# Edits to a minibinder against an Alicyclobacillus TetR-like protein

The starting design is a 67-residue minibinder that lays two helices, joined by a loop, against a TetR-like C-terminal domain-containing protein from Alicyclobacillus.

Target sequence: MVSDYVPDTGDLRSDVLALLRHVSQRVQAIGMSTLHGLMAEYLDDVPVSAYLYIRQVSMETMMTILKRAAARGEVRVDHITPRMASLLMDLVRHELFFTNLELPEEAIVEIVDDIFLLLVRLRG

Starting design: SSPFGSFWALFDIILLILIFVPPENPKSKGIPDFDNPEDFKQFKEILKPEIKKYREIAEKEDKKEKQ

Predicted complex (target, then binder):
Amino acid sequence: MVSDYVPDTGDLRSDVLALLRHVSQRVQAIGMSTLHGLMAEYLDDVPVSAYLYIRQVSMETMMTILKRAAARGEVRVDHITPRMASLLMDLVRHELFFTNLELPEEAIVEIVDDIFLLLVRLRG
Amino acid sequence: SSPFGSFWALFDIILLILIFVPPENPKSKGIPDFDNPEDFKQFKEILKPEIKKYREIAEKEDKKEKQ
């Protein structure tokens, strides 16, 4: 099911930019009408508690990126909580939901530079 | 308990498939065309077992934290 797309560009900023640009490219195809139809068709098949296991996929991706950055001395991963590790994709999900699946470049850069990198680098 | 939890779970499954599962076309890295009935059918053939997988995980035992 899951591809092994985990950017490994040698630099934390480049990795998370690559991830978010990939997300933006991939989600453009579906459209809100199709998304709403799928939600209506399958919502009853998904228990509330499933969310805990589904979000682990993106958190594992983020932890892989952050551990590589820590090995390079860019962050201290032992200071990063699970909430901080999930923050990037949580903001992306929120942005996608409220902008009808749009994640423009300026939003990507703002989320990465003005929120995520500031947070994870200052916790040193 | 919260209807928003099921909504966010399904929303997240759909996003994860879009992000991490390429279309059946090898090497294309193409994005599904949801106006094409065959591409849409193929997406649903991926989505159904993913929903079932996470439903089964959640229902069996992995919901509880280990203590």

Binder helix 1 sets F7, L10, F11 and I14 against a hydrophobic surface that includes target L35, M39, L43 and F97. In the loop, binder F34 covers target A29, I30 and T34, while helix 2 runs along target L38, Y42 and Y53.

All structures and binding changes come from a computational model, and none is measured. Each trial edits the baseline, the best design up to that point. Edited residues always belong to the binder, and their partners are marked as the target's.

## Trial 1: D12E/I31F/R55Y

D12 forms a salt bridge with target R93 and touches target I54, I31 meets target Q25 and A29, and R55 rests on target P47. With all three enlarged, predicted binding is reduced. E12 keeps the salt bridge but leaves target I54, and although F31 and Y55 find new partners, binder F34, K44 and I51 each lose one. The added bulk may unsettle the surrounding packing.

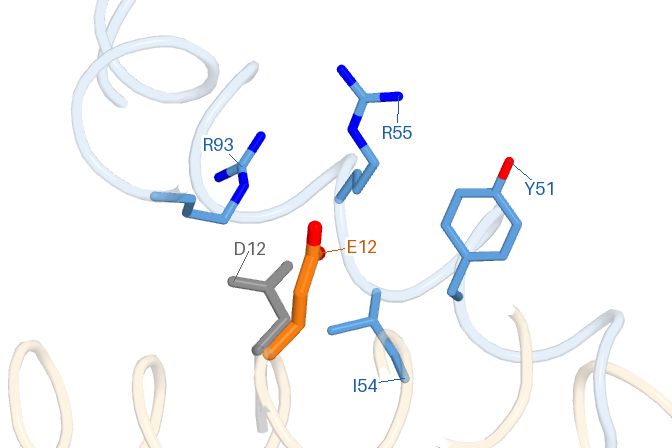
D12E near target I54 and R93, with the old side chain gray, the new one orange and target residues blue. Here and below, any dashes link polar atoms that lie close in one sampled model; the text goes by what most predictions agree on, which may be fewer bonds.

## Trial 2: P3F

P3, at the start of helix 1, has no stable partner. Phenylalanine leaves predicted binding essentially unchanged and is not kept. Its ring reaches target L43, a contact that appears to add little by itself.

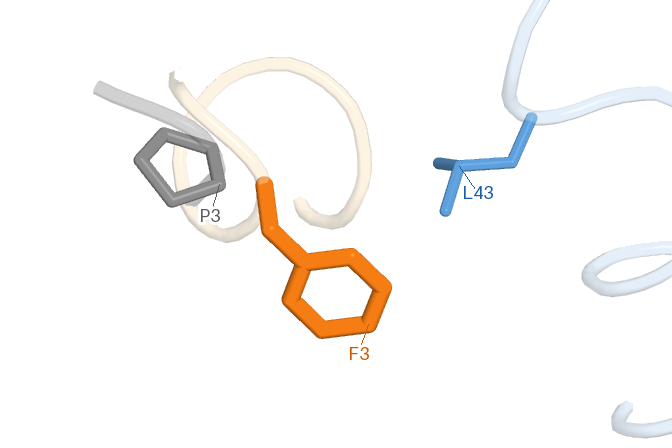
P3F beside target L43.

## Trial 3: P3F/D12S/L16D/P22L

P3 is free of the target, D12 pairs with target R93, L16 lies against target I54 and V57, and loop residue P22 grazes target R26. Predicted affinity increases, and all four edits enter the baseline. F3 meets target L43, S12 gives up the salt bridge, D16 hydrogen-bonds to the backbone of target V57, and the L22 backbone bonds to target R26. Since P3F alone is neutral, the gain probably requires at least one of the other edits.

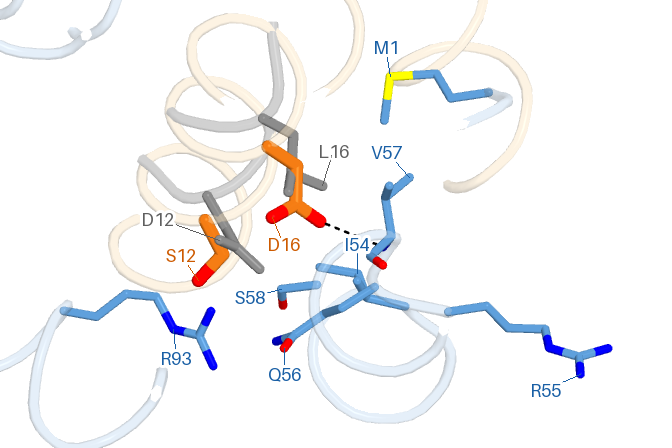
L16D and D12S with target I54, Q56, V57 and R93.

## Trial 4: F7Y/L15F/L47M/I51T

F7 contacts target M39 and F97, L15 touches target R93, and L47 and I51 share target Y42. The combination reduces predicted binding and is dropped. Y7 and M47 keep the same partners and F15 gains several, including target V23 and M89, but T51 loses target D45 and V46. Crowding at position 15 or thinner packing at 51 could be responsible.

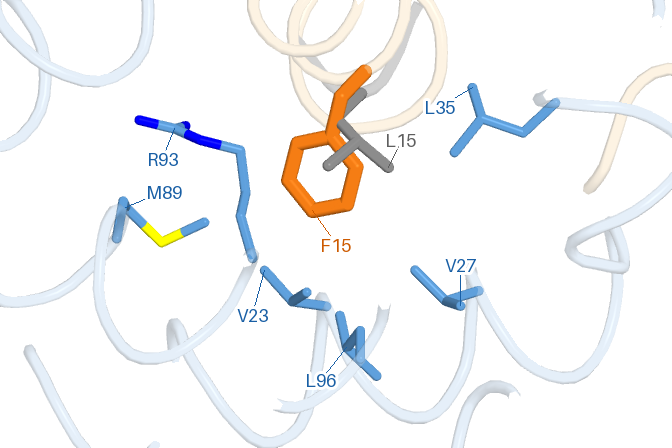
L15F among target V23, V27, M89, R93 and L96.

## Trial 5: S6A/F7L/E45K

S6 hydrogen-bonds to the target backbone from V46 to V48, F7 sits on target M39 and F97, and E45 has no lasting contact. Predicted binding is about the same, so the baseline stands. A6 loses the hydrogen bonds, L7 keeps both partners and adds target L43, and K45 remains unengaged. The serine bonds seem either dispensable or offset by new packing.

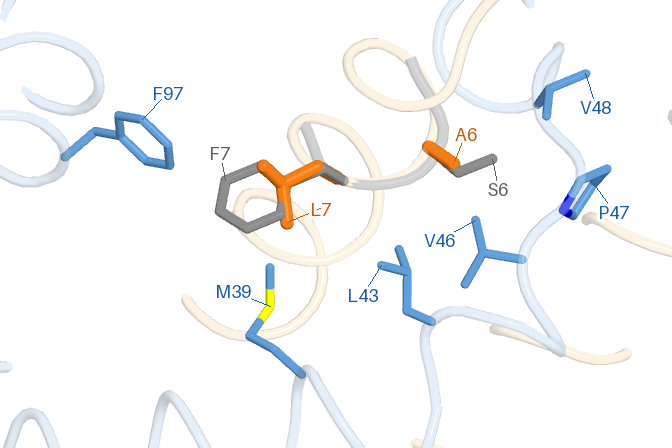
S6A and F7L with target M39, L43, V46 and F97.

## Trial 6: S2Y/S6Y/P23Y/I57L

S2 brushes target V48, S6 bonds to the adjoining target backbone, P23 skims target D4 and R26, and I57 leans on target Y53. Predicted affinity decreases sharply. The model cannot place this binder reliably, so there are no new contacts to interpret. One possibility is that tyrosine does not fit where S6 approaches the target backbone.

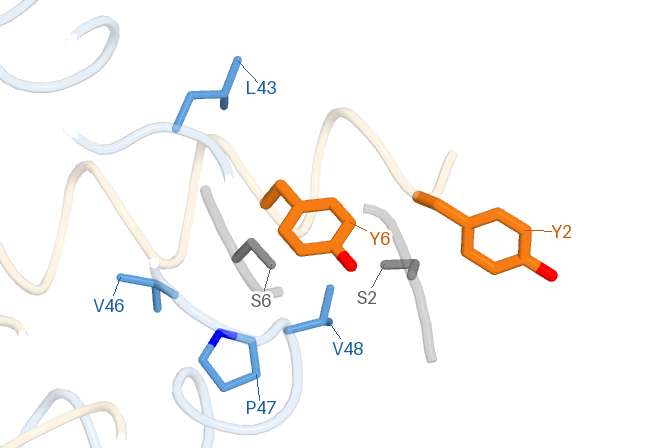
S6Y and S2Y near target L43, V46, P47 and V48.

## Trial 7: P49A

P49 lies within helix 2 and makes no consistent target contact. Alanine improves predicted binding and is carried forward. A49 is likewise off the interface, while binder F11 gains target M39 and L101 and binder D16 loses target V57. Proline lacks the amide hydrogen needed for a helical hydrogen bond, so the benefit plausibly comes from a more regular helix.

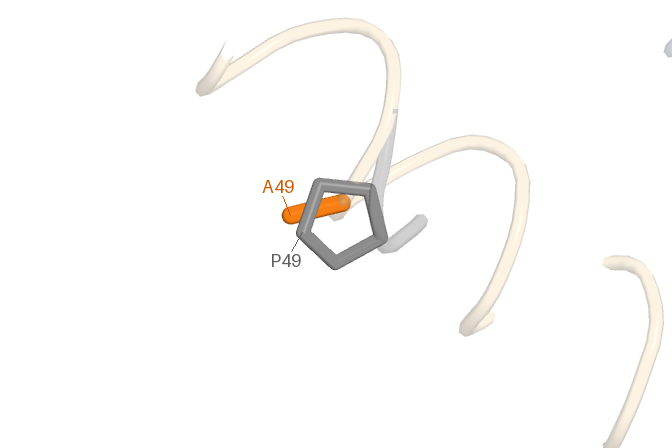
P49A, with no target residue close enough to draw.

## Trial 8: F11Y/I13V/F34K/R55E

F11 nestles among target L35, M39, L96, F97 and L101, and I13 touches target I54. F34 covers target A29, I30 and T34, and R55 engages target D45 and P47. Predicted binding is greatly reduced. Y11 hydrogen-bonds to the target backbone but loses target L96 and L101, V13 adds target Y51, K34 disengages, and E55 retains only glancing contacts. Placing polar groups on two largely hydrophobic patches is a likely cost.

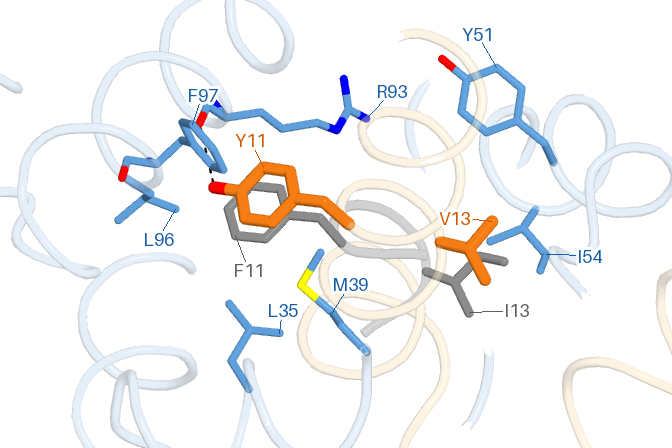
F11Y and I13V with target L35, M39, I54, R93 and F97.

## Trial 9: G5Q/S6A/D16V/L22P

G5 lies just within reach of target V48 and Y51, S6 bonds to target V46, D16 now pairs with target R93, and the L22 backbone bonds to target R26. Predicted affinity hardly moves, and the edits are set aside. Those polar links disappear, while Q5 meets target V48 and V16 meets target I54 and V57. The new packing may balance the lost bonds.

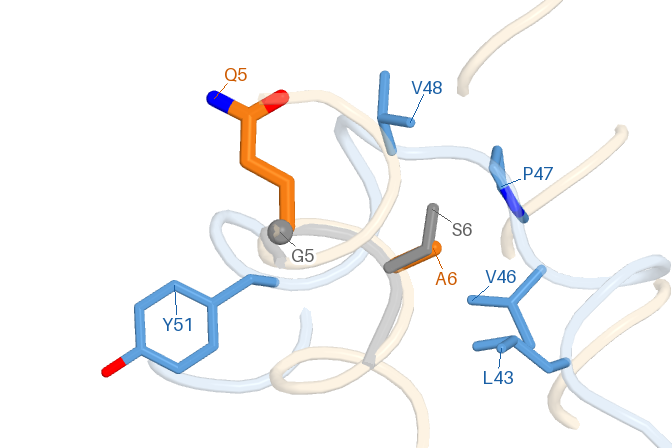
S6A and G5Q near target V46, V48 and Y51.

## Trial 10: G5Q/E24K/I31V/K48S

G5 grazes target V48 and Y51, E24 touches target Y5, I31 meets target R26 and A29, and K48 rests on target Y42. Predicted binding is improved, making this the baseline. Q5 lies against target Y51 and hydrogen-bonds to it, V31 keeps both partners, and K24 and S48 make only faint contact. The new bond may help, although G5Q is also part of the neutral set in trial 9 and cannot be credited alone.

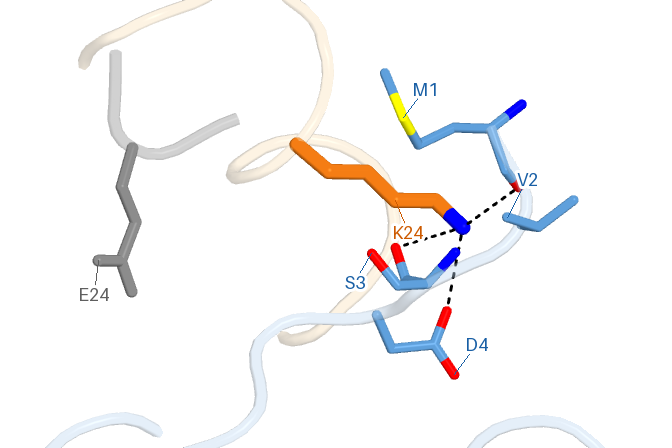
E24K near target M1 to D4, with the old binder laid onto the new pose.

## Trial 11: W8V/F11A/F34I

W8 lies on target R93 and F97, F11 fills the neighboring hydrophobic patch, and F34 spans target A29, I30 and T34. Without the three aromatics, predicted affinity decreases. V8 loses steady contact, A11 keeps only target M39 and F97, and I34 only target T34. The smaller side chains probably cover too little nonpolar surface.

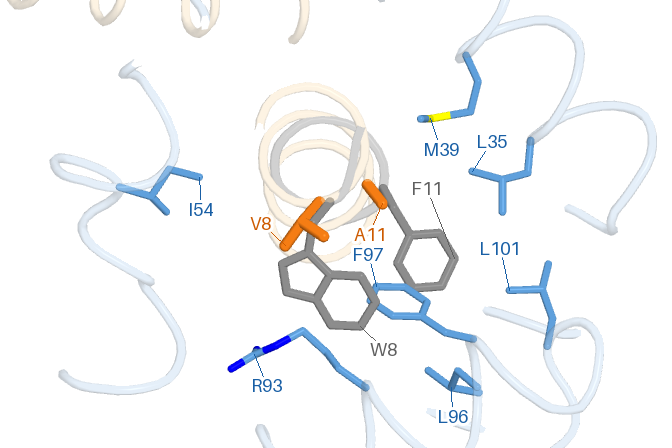
F11A and W8V with target M39, R93, F97 and L101.

## Trial 12: F11V/F20L/F34M

F11 and F34 occupy the same patches, and F20, at the end of helix 1, contacts target L19, V57, S58, T61 and M89. A large decrease in predicted affinity follows. V11 holds only target M39, L20 only target V57, and M34 only target T34. All three remain hydrophobic, which suggests that the size and shape of the rings matter too.

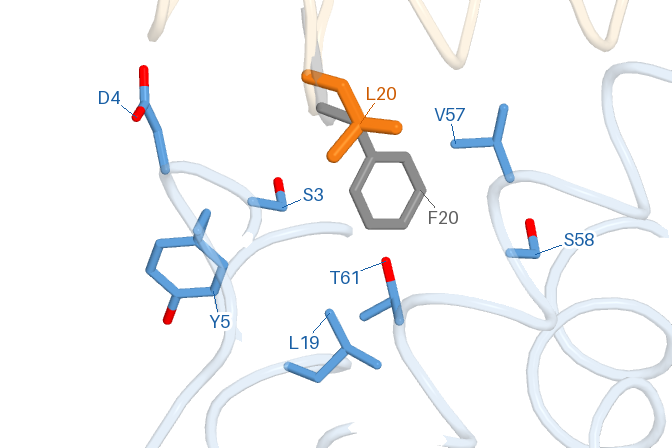
F20L among target L19, V57, S58 and T61.

## Trial 13: S6A/K24E/V31E

S6 now only skims the region around target V46, K24 brushes target D4, and V31 touches target R26 and A29. Predicted binding is effectively unchanged, as is the baseline. A6 and E24 stay marginal, while E31 forms a salt bridge with target R26. That pairing may do little more than repay the lost packing and the cost of shedding water.

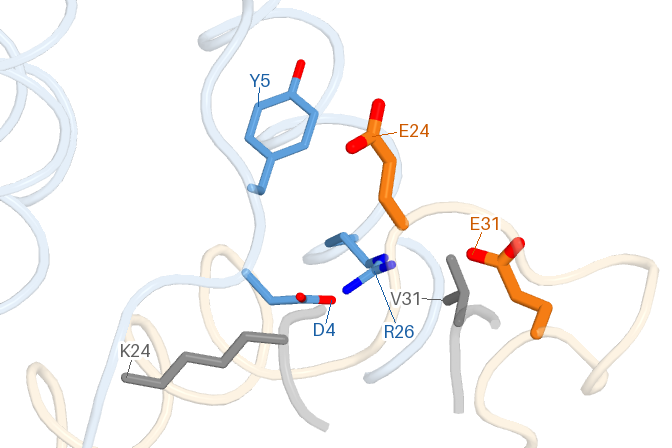
K24E and V31E near target D4, Y5 and R26, with the old binder laid onto the new pose.

## Trial 14: F43W

F43, in helix 2, rests against target L38. Tryptophan alone reduces predicted binding. W43 has the same partner and no other contact changes, so the contacts do not explain the loss. The larger ring may simply fit less comfortably.

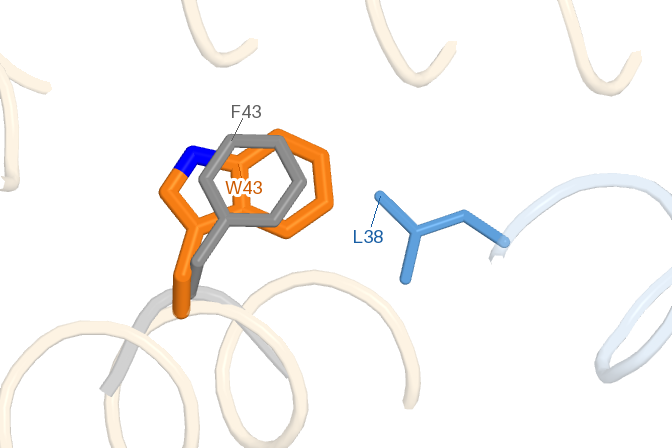
F43W beside target L38.

## Trial 15: L22P/P32F/Q42E

In the loop, L22 and P32 lightly touch target R26, and P32 also target A29. Q42 in helix 2 has no regular partner. Predicted affinity increases, and the set joins the baseline. The restored P22 sits on target D4, F32 only grazes target A29, and E42 stays unengaged. The backbone of binder I19 gains a hydrogen bond to target R26, so a better-seated loop is a possible explanation.

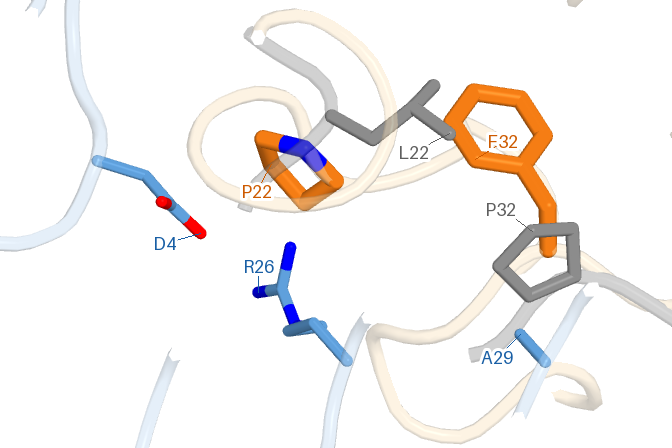
P32F and L22P with target D4, R26 and A29.

## Trial 16: F32Q/K44L/Y54A/A58P

F32 and A58 brush target A29 and S49, respectively. K44 lies across target L38 and Y42 and pairs with target E41, while Y54 contacts target Y53 and I54. The edits strongly reduce predicted binding. Q32 remains peripheral, L44 loses the salt bridge and target L38, and A54 trades target I54 for A50. P58 meets target S49 but may distort helix 2, compounding those losses.

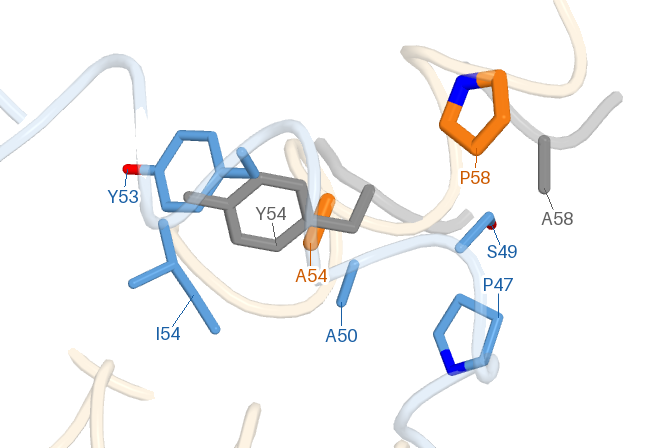
Y54A and A58P near target S49, A50, Y53 and I54.

## Trial 17: F20H/G30P/E50D/A58H

F20 sits among target S3, L19, V57, S58 and T61, and the G30 backbone bonds to target R26. E50 touches target M1, and A58 grazes target S49. Predicted affinity decreases. H20 and D50 retain only faint contacts, and P30 loses the hydrogen bond. These losses apparently outweigh the bond that H58 gains with target S49.

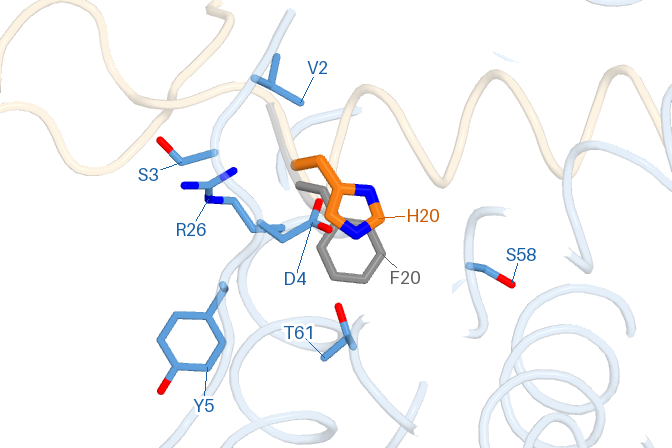
F20H with target S3, D4, Y5, R26, S58 and T61.

## Trial 18: F11L/F20L/F43L

F11 contacts target M39, F97 and L101, F20 spans the site between target L19 and V57, and F43 meets target L38. With leucine at all three positions, predicted binding is much reduced. L11 and L43 scarcely reach the target, and L20 keeps backbone bonding but loses target L19 and T61. Leucine seems too short to replace these rings, though the loss cannot be divided among them.

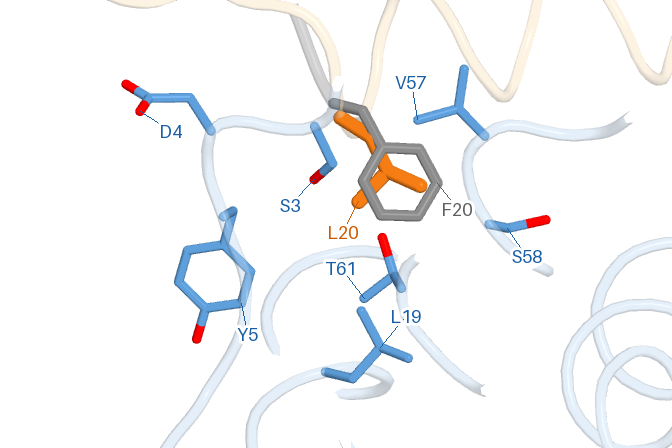
F20L with target S3, D4, L19, V57 and S58.

## The final design

The best design is the baseline from trial 15, whose predicted binding is greatly improved over the start and whose interface is modelled with confidence. It carries P3F/G5Q/D12S/L16D/E24K/I31V/P32F/Q42E/K48S/P49A, with position 22 back at proline.

Final sequence: SSFFQSFWALFSIILDILIFVPPKNPKSKGVFDFDNPEDFKEFKEILSAEIKKYREIAEKEDKKEKQ

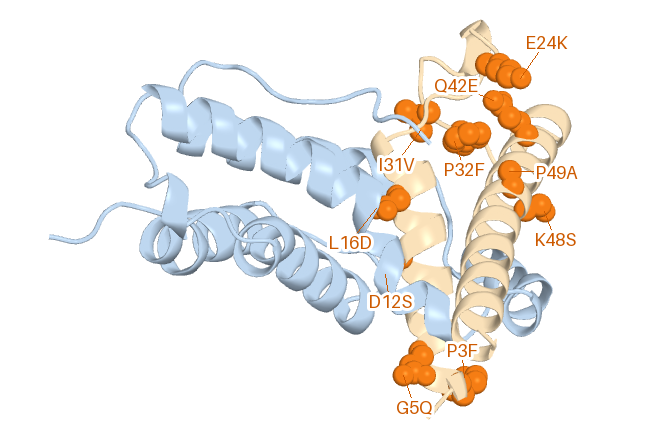
The final complex, with the target pale blue, the binder pale orange and side chains that differ from the start as orange spheres.

## What this target wants from a binder

The predictions favor broad hydrophobic coverage built around binder phenylalanines: F11 on target M39, F97 and L101, F20 between target L19 and V57, and F34 on target A29, I30 and T34. Every set that replaces one of them reduces predicted binding, although none is tested alone. Against target L38, binder position 43 prefers phenylalanine to tryptophan.

Around this core, the favored design keeps W8 on target R93 and F97, K44 paired with target E41, and Y54 on target Y53 and I54, again on evidence from combined edits. It also offers backbone hydrogen bonds to target R26. Serine or alanine appears acceptable at binder position 6, and phenylalanine or leucine at 7. The only gain traced to a single edit is P49A, which removes a proline from helix 2.

The predictions weigh against smaller or more polar residues at the aromatic anchors and, less certainly, against bulk at position 6 or new prolines at 30 and 58. An added contact or salt bridge does not by itself ensure higher predicted affinity.